# Fitting a nanobody to a helix, a loop and a strand edge

How can one binder satisfy an acidic helix, a loop bearing a bulky tryptophan, and the edge of a β-strand? Carboxylates need water or polar partners, an indole ring favors cover, and a strand's backbone offers hydrogen bonds only to a well-aligned neighbor. All three meet at this site on an HMA domain-containing protein from Bacillaceae.

Target sequence: MEDAVIVIKNMQNQADADRVMGALEDVWGVLQVQVDLSQNRARLTFDNRMAQLQDFERKLLDNGYEVASGSMEQ

Starting nanobody: QVQLVESGGGSVQAGGSLRLSCVASGDIRSIKFLGWFRQAPGKEREGVAALTVADGTTYYADSVKGRFTVSLDNAKNTVYLQMNSLKPEDTALYYCAARIIIRLSPSTSVAYFYWGQGTQVTVSA

Predicted complex (target, then binder):
């Protein structure tokens, strides 16, 4: 089980947040999705035996969103 | 409520084949993913194979790729796991699982899993 944060640079409104949430929910292995529109972030909990961070990033890219992830943010 | 009933487990020799079945019933319209997990004694439960109900996209653990096939019969609400070229390390209790998404708020969702009781697969050398 892993936790991760993805920064989504072009998430501007609630419609974007809804679309982002739906895309992340489609990844096999996801356990929890929390989208924070005000911080341009999604917080994920997932089973790393069933998904990798790259799977979530690909879903967002396929939906037209620019992401900054794959590194820890502090 | 969703109920999952597995069948098809048993004992086979290495190199043999088994086909597991899982019948889903109840409020099954909300199920997005159906799949199989397994747990050997003293080990963590691990994902084996799954599929997306809407389009049939499949996932397999690396350890079973090329040997196991997951499939769905929508008319019977039954997911299958065909297991070929079985090895002793495949010995485990195999669980059928259904995953739904529960929206807690406009900004938060969680996965919820329904589990069957499991069916034992034992592979002898």
């Amino acid at each position: 089980m892993e936790d991760a944060v993805i920064v989504i640079k072009n998430m501007q409104n609630q419609a974007d947040a809804d679309r982002v949430m739906g895309a992340l929910e489609d990844v096999w292995g996801v356990l929890q999705v929390q989208v924070d529109l005000s911080q341009n972030r999604a917080r994920l909990t997932f089973d790393n035996r069933m998904a990798q961070l790259q799977d979530f990033e690909r879903k967002l890219l396929d939906n037209g969103y620019e992401v900054a992830s794959g590194s820890m943010e502090q | 409520q969703v109920q999952l009933v597995e069948s098809g487990g048993g004992s086979v020799q290495a190199g043999g084949s088994l086909r597991l079945s899982c019948v889903a019933s109840g409020d099954i319209r909300s199920i997005k993913f159906l799949g199989w997990f397994r747990q050997a004694p003293g080990k963590e439960r691990e994902g084996v194979a799954a599929l997306t109900v809407a389009d049939g996209t499949t996932y397999y653990a690396d350890s079973v790729k090329g040997r196991f096939t997951v499939s769905l019969d929508n008319a019977k609400n039954t997911v299958y796991l065909q297991m070929n070229s079985l090895k002793p390390e495949d010995t485990a209790l195999y669980y059928c699982a259904a995953r739904i998404i529960i929206r807690l708020s406009p900004s938060t969702s969680v996965a919820y899993f329904y589990w069957g009781q499991g069916t034992q697969v034992t592979v002898s050398a």

The structures are predictions, and every change in binding is computed from them rather than measured. Numbering runs sequentially along each chain and follows no antibody scheme.

In the starting design, which is the first lead, binder S107, S109 and A111 in CDR3 pair with the backbone of target V35, V33 and L31. Binder F33, F37, A50 and Y59 surround target W28, while binder K32 and R103 form salt bridges to D26 and E25, respectively, on the target helix.

## Variant 1: F33H

With F33H in CDR1, predicted affinity is maintained. Phenylalanine rests against target D26 and W28, whereas histidine keeps only W28. Binder R99 and F113 also come into contact with that tryptophan, perhaps compensating for the smaller, more polar ring. F33 stays.

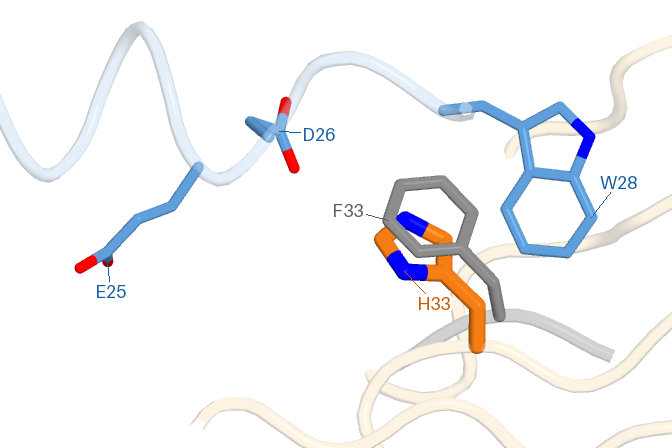
F33H beside target E25, D26 and W28, with the old side chain gray, the new one orange and target residues blue. Only one of the repeated predictions is pictured each time, with dashes for its possible hydrogen bonds; the discussion ignores those that don't recur across predictions.

## Variant 2: T108S

Our model estimates that T108S in CDR3 leaves binding essentially unchanged. Threonine only grazes target M21, Q32, V33 and Q34, and serine does likewise except at Q32. Elsewhere, binder R99 loses its hydrogen bond to the backbone of target V30. The threonine methyl group appears to contribute little, and the current lead stands.

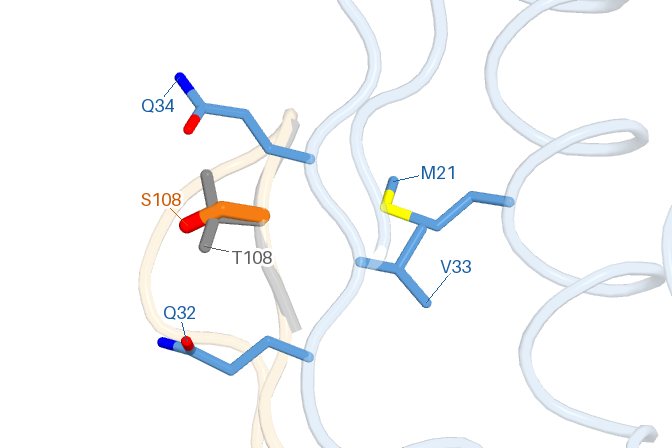
T108S with target M21, Q32, V33 and Q34.

## Variant 3: A111N

The binder bearing A111N in CDR3 is predicted to fall far below the current lead. Alanine nestles against target L31, and their backbones share a hydrogen bond. With asparagine, the model cannot place the binder reliably, so there are no new contacts to interpret. Plausibly, such close backbone pairing leaves little room for a larger, polar side chain. A111 is kept.

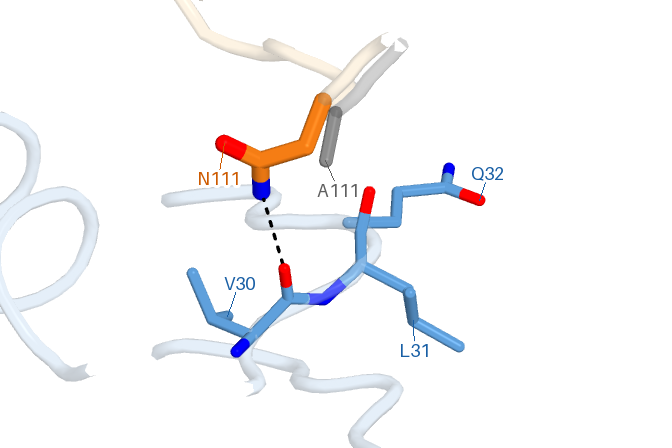
A111N with target V30, L31 and Q32.

## Variant 4: R103K

For R103K in CDR3, computed affinity holds steady. Arginine lies against target M21 and forms a salt bridge with E25; lysine retains only the bridge. Binder R99 also gains a hydrogen bond to the backbone of target W28. Either positive side chain seems to serve beside this acidic helix, and R103 remains.

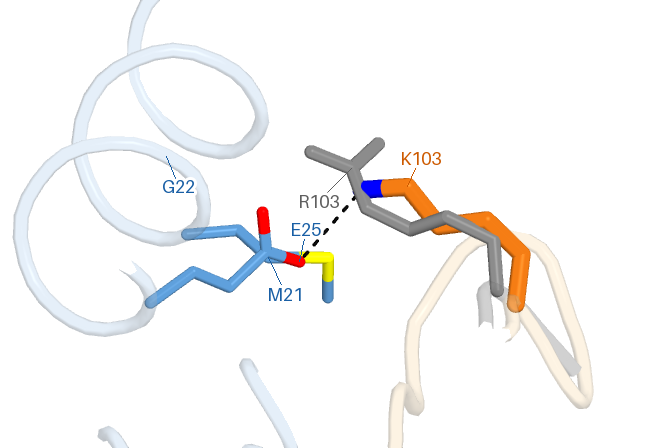
R103K near target M21, G22 and E25.

## Variant 5: T108F

The model estimates that T108F makes little difference to binding. The aromatic ring turns threonine's glancing contacts into firmer packing against target Q32 and Q34. Covering these polar, flexible glutamines with a hydrophobic ring may simply earn little. The substitution is not adopted.

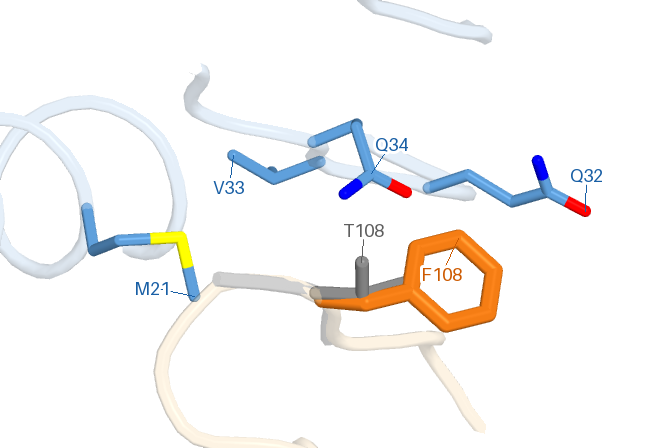
T108F beside target M21, Q32, V33 and Q34.

## Variant 6: F33L

The F33L binder is expected to perform like the current lead. Leucine, like histidine, keeps the contact with target W28 and gives up D26. Binder R99 loses its bond to the backbone of target V30. Covering the tryptophan from this position apparently does not require an aromatic ring, though the lead keeps F33.

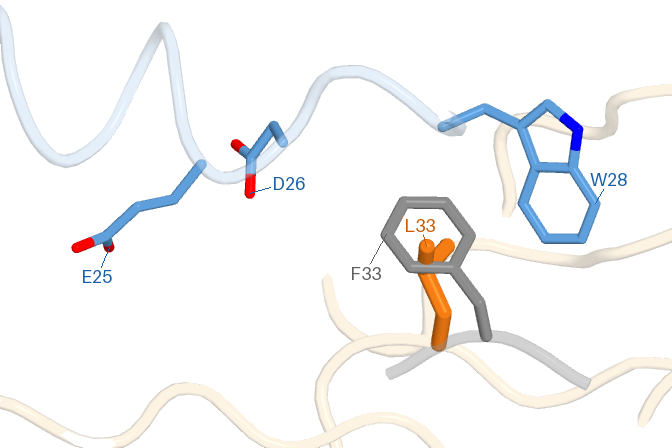
F33L with target E25, D26 and W28.

## Variant 7: K32I

With K32I in CDR1, predicted affinity worsens. Lysine forms a salt bridge with target D26, which isoleucine scarcely reaches. A branched hydrocarbon offers a carboxylate neither charge nor a hydrogen bond, so the missing bridge is the likely cost. K32 is retained.

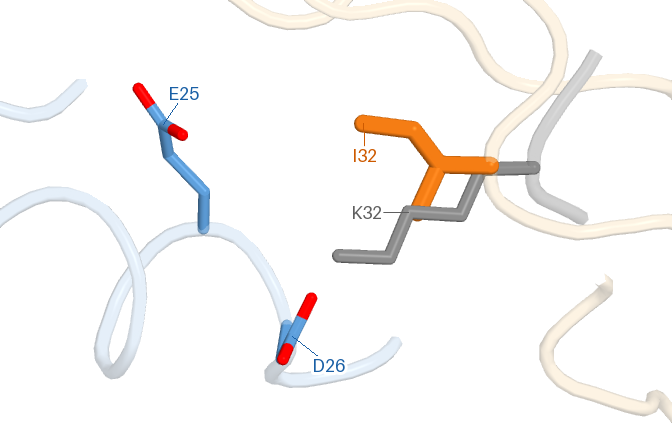
K32I near target E25 and D26.

## Variant 8: S109N

Our model estimates that S109N in CDR3 diminishes binding. Asparagine preserves serine's hydrogen bond to target E25 and its backbone pairing with V33, and adds packing against M21 and E25. However, binder R103 loses both its contact with target M21 and its salt bridge to E25. The neutral amide seems to displace a charged partner without replacing the charge. S109 stays.

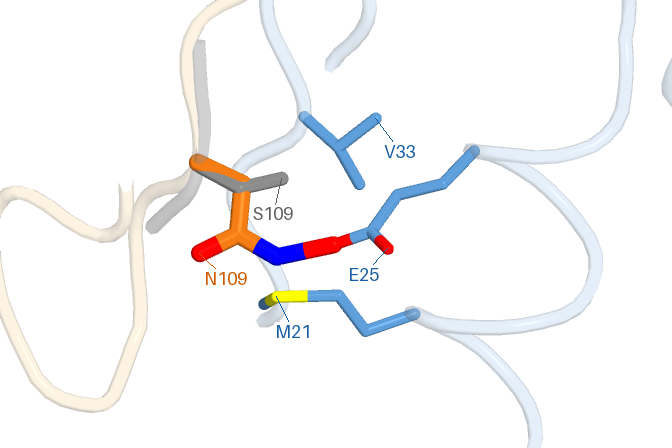
S109N with target M21, E25 and V33.

## Variant 9: Y59Q

The binder bearing Y59Q in CDR2 is predicted to match the current lead. Tyrosine contacts target W28 and M50 and hydrogen-bonds to the backbone of R49. Glutamine keeps only W28, while binder R99 gains a bond to that tryptophan's backbone. Tyrosine's additional contacts therefore look dispensable or readily offset. The lead is unchanged.

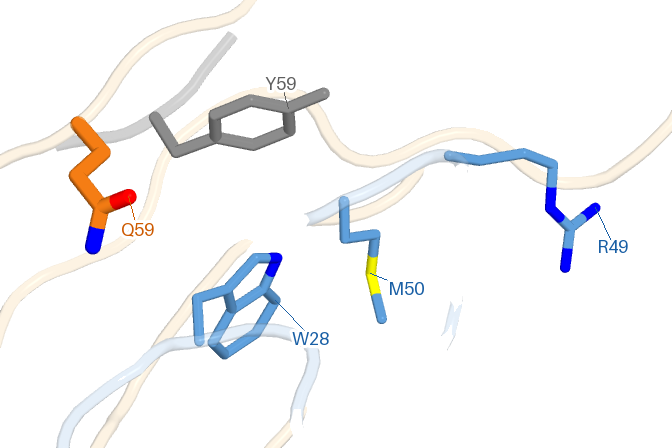
Y59Q beside target W28, R49 and M50.

## Variant 10: T52N

With T52N in CDR2, computed affinity improves. Threonine has no consistent target contact, and asparagine merely brushes target D26. Farther away, binder F113 settles against target W28, and binder R99 trades a hydrogen bond to the backbone of target V30 for one to W28. With so little direct contact, the benefit may come from adjustments across the interface. This variant becomes the current lead.

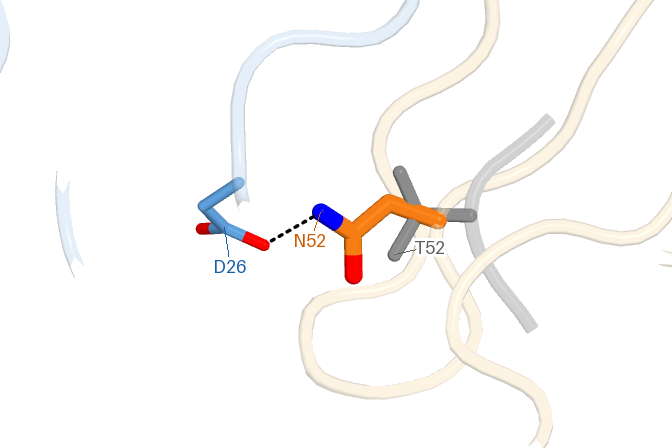
T52N near target D26.

## Variant 11: F33H with N52 present

The model estimates that F33H leaves this lead's binding about the same. Phenylalanine now contacts target D26, V27 and W28. Histidine drops V27 but adds a hydrogen bond to the backbone of D26, and binder R99 recovers its bond to target V30. The polar gains may balance the lost packing, and F33 stays.

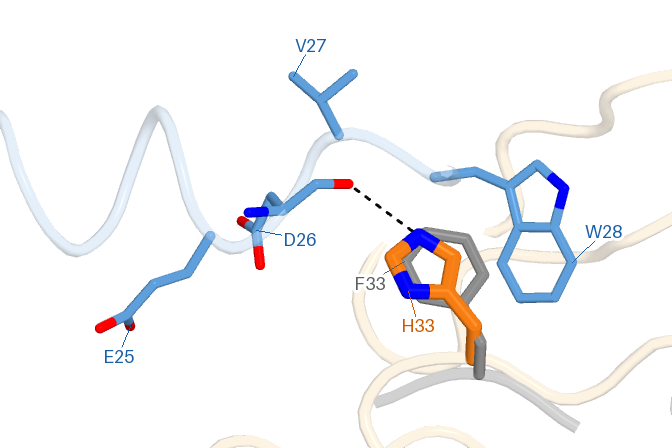
F33H with target E25, D26, V27 and W28.

## Variant 12: R99E

The binder bearing R99E in CDR3 is predicted to outperform the current lead. Arginine hydrogen-bonds to the backbone of target E25, V27 and W28, whereas glutamate only skims W28 and V30. Binder F113 also loses contact with target W28.

These losses do not explain the gain. One possibility is that arginine is costly to strip of water here, or sits unfavorably near other positive binder residues. R99E is carried forward with T52N.

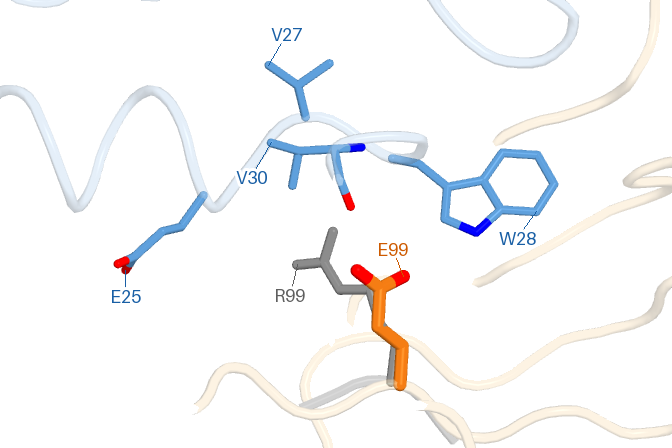
R99E among target E25, V27, W28 and V30.

## Variant 13: N52T

With the reversion N52T, predicted affinity is maintained. The faint contact with target D26 disappears, and nothing replaces it. Asparagine's earlier advantage may have depended on binder R99, which is now gone: a substitution's value can change with its surroundings. The current lead keeps N52.

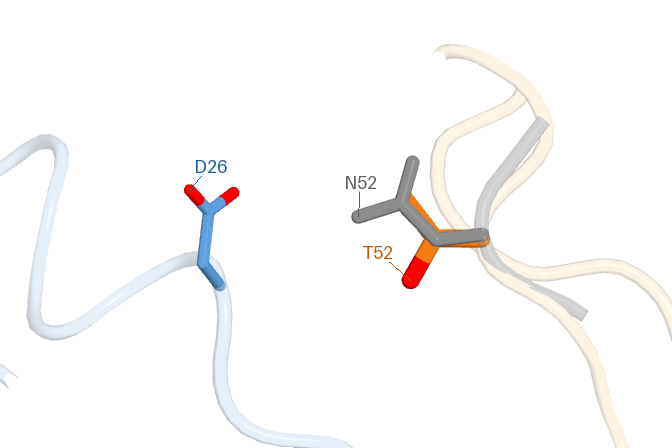
N52T near target D26.

## Variant 14: S109K

Our model estimates that S109K does not appreciably change binding. Lysine keeps the backbone pairing with target V33, leans on M21, and replaces serine's hydrogen bond to E25 with a salt bridge. Binder K32 also gains a bridge to target E25, and binder T108 presses against target Q32.

As with S109N, binder R103 loses its hold on target M21 and E25. Here the charge is replaced, which could explain the different outcome, although the lead has also changed in between. S109 is kept.

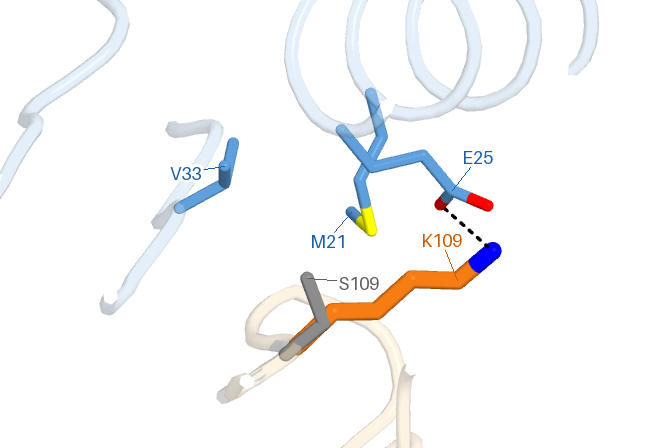
S109K with target M21, E25 and V33.

## Variant 15: T108V

The T108V binder is expected to perform on a par with the current lead. Exchanging threonine's hydroxyl for a methyl firms up a light contact with target Q34. Together with serine and phenylalanine, valine suggests that this position is fairly indifferent to size and polarity. T108 remains.

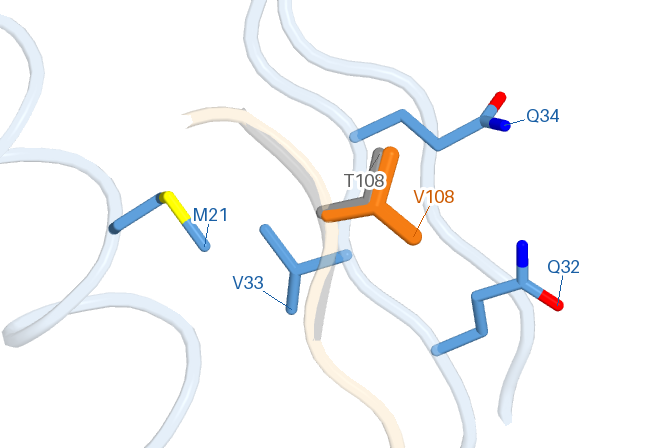
T108V beside target M21, Q32, V33 and Q34.

## Variant 16: I101K

With I101K in CDR3, modelled affinity improves. Both side chains lie against target E25, and binder S109 gains packing against target M21 and E25. Lysine forms no salt bridge in the model, but longer-range attraction to the acidic helix, or the closer fit of binder S109, could account for the gain. I101K joins T52N and R99E in the current lead.

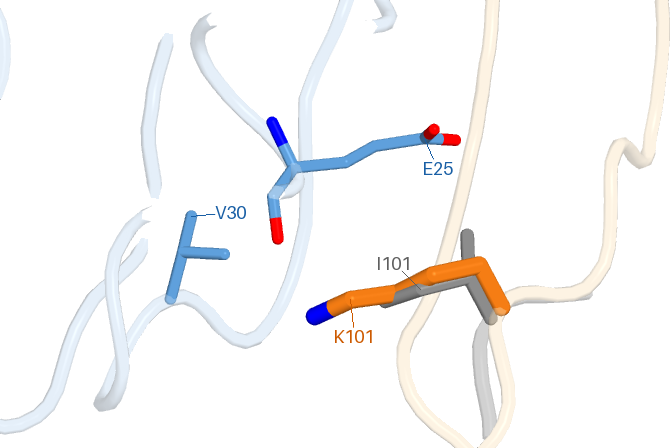
I101K with target E25 and V30.

## Variant 17: P106R

The model estimates that P106R in CDR3 leaves binding much as it is. Proline sits at the fringe of target Q14, D18 and M21. Arginine extends along Q14 and forms a salt bridge with D18, while binder K101 gains a hydrogen bond to the backbone of target V30. Losing proline's rigidity may cancel these gains, or water may weaken the new bridge. P106 stays.

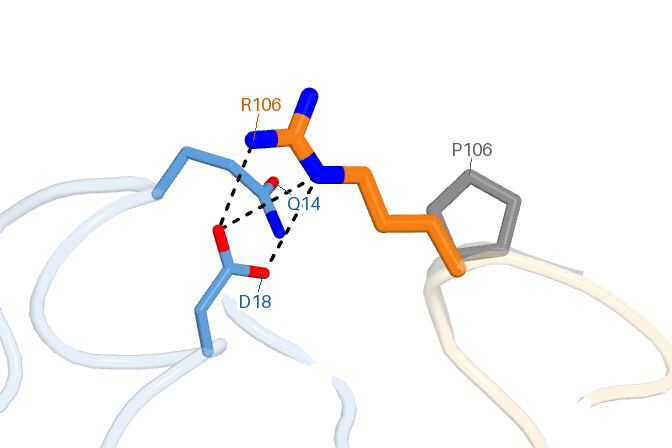
P106R near target Q14 and D18.

## Variant 18: Y59L

The binder bearing Y59L is predicted to underperform the current lead. Tyrosine here contacts just target W28, as does leucine, so the contacts leave the decline unexplained. Since glutamine is tolerated in the starting design, leucine's branched shape or lack of a polar group is a likelier cause than the missing ring alone. Y59 is retained.

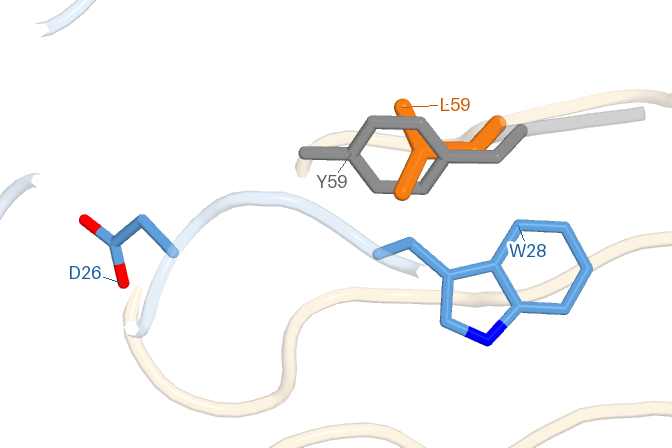
Y59L with target D26 and W28.

## The final design

The best design carries T52N, R99E and I101K. It is predicted to bind far better than the starting nanobody, and its interface is modelled with confidence.

Final sequence: QVQLVESGGGSVQAGGSLRLSCVASGDIRSIKFLGWFRQAPGKEREGVAALNVADGTTYYADSVKGRFTVSLDNAKNTVYLQMNSLKPEDTALYYCAAEIKIRLSPSTSVAYFYWGQGTQVTVSA

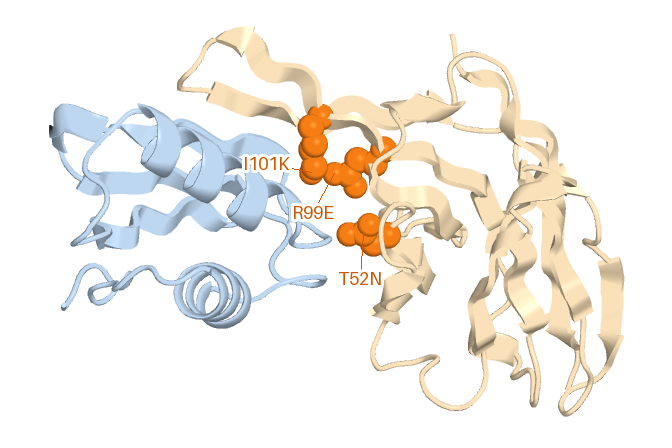
The final complex, with the target pale blue, the binder pale orange, and the side chains introduced by T52N, R99E and I101K as orange spheres.

## What this target wants from a binder

Along the strand, the predictions favor backbone pairing from binder S107, S109 and A111 to target V35, V33 and L31, supported by side-chain contacts from binder T108, V110 and F113. Binder position 111 appears to need a small residue, and asparagine there is the clearest choice to avoid. Positions 106 and 108 accept the substitutions tried without predicted benefit.

Around target W28, the favored design supplies cover from binder F33, F37, A50 and Y59. Position 33 tolerates histidine or leucine, whereas position 59 tolerates glutamine in the starting design but disfavors leucine in the final one.

Facing target E25 and D26, the predictions favor positive side chains at binder positions 32, 101 and 103, with serine at 109 leaving room for R103's salt bridge. They argue against a hydrocarbon such as isoleucine at 32, or a neutral residue at 109 that displaces that bridge. The preference for positive charge is local: at binder position 99, beside the target loop, glutamate is favored over arginine, and once it is present, asparagine and threonine serve about equally at 52.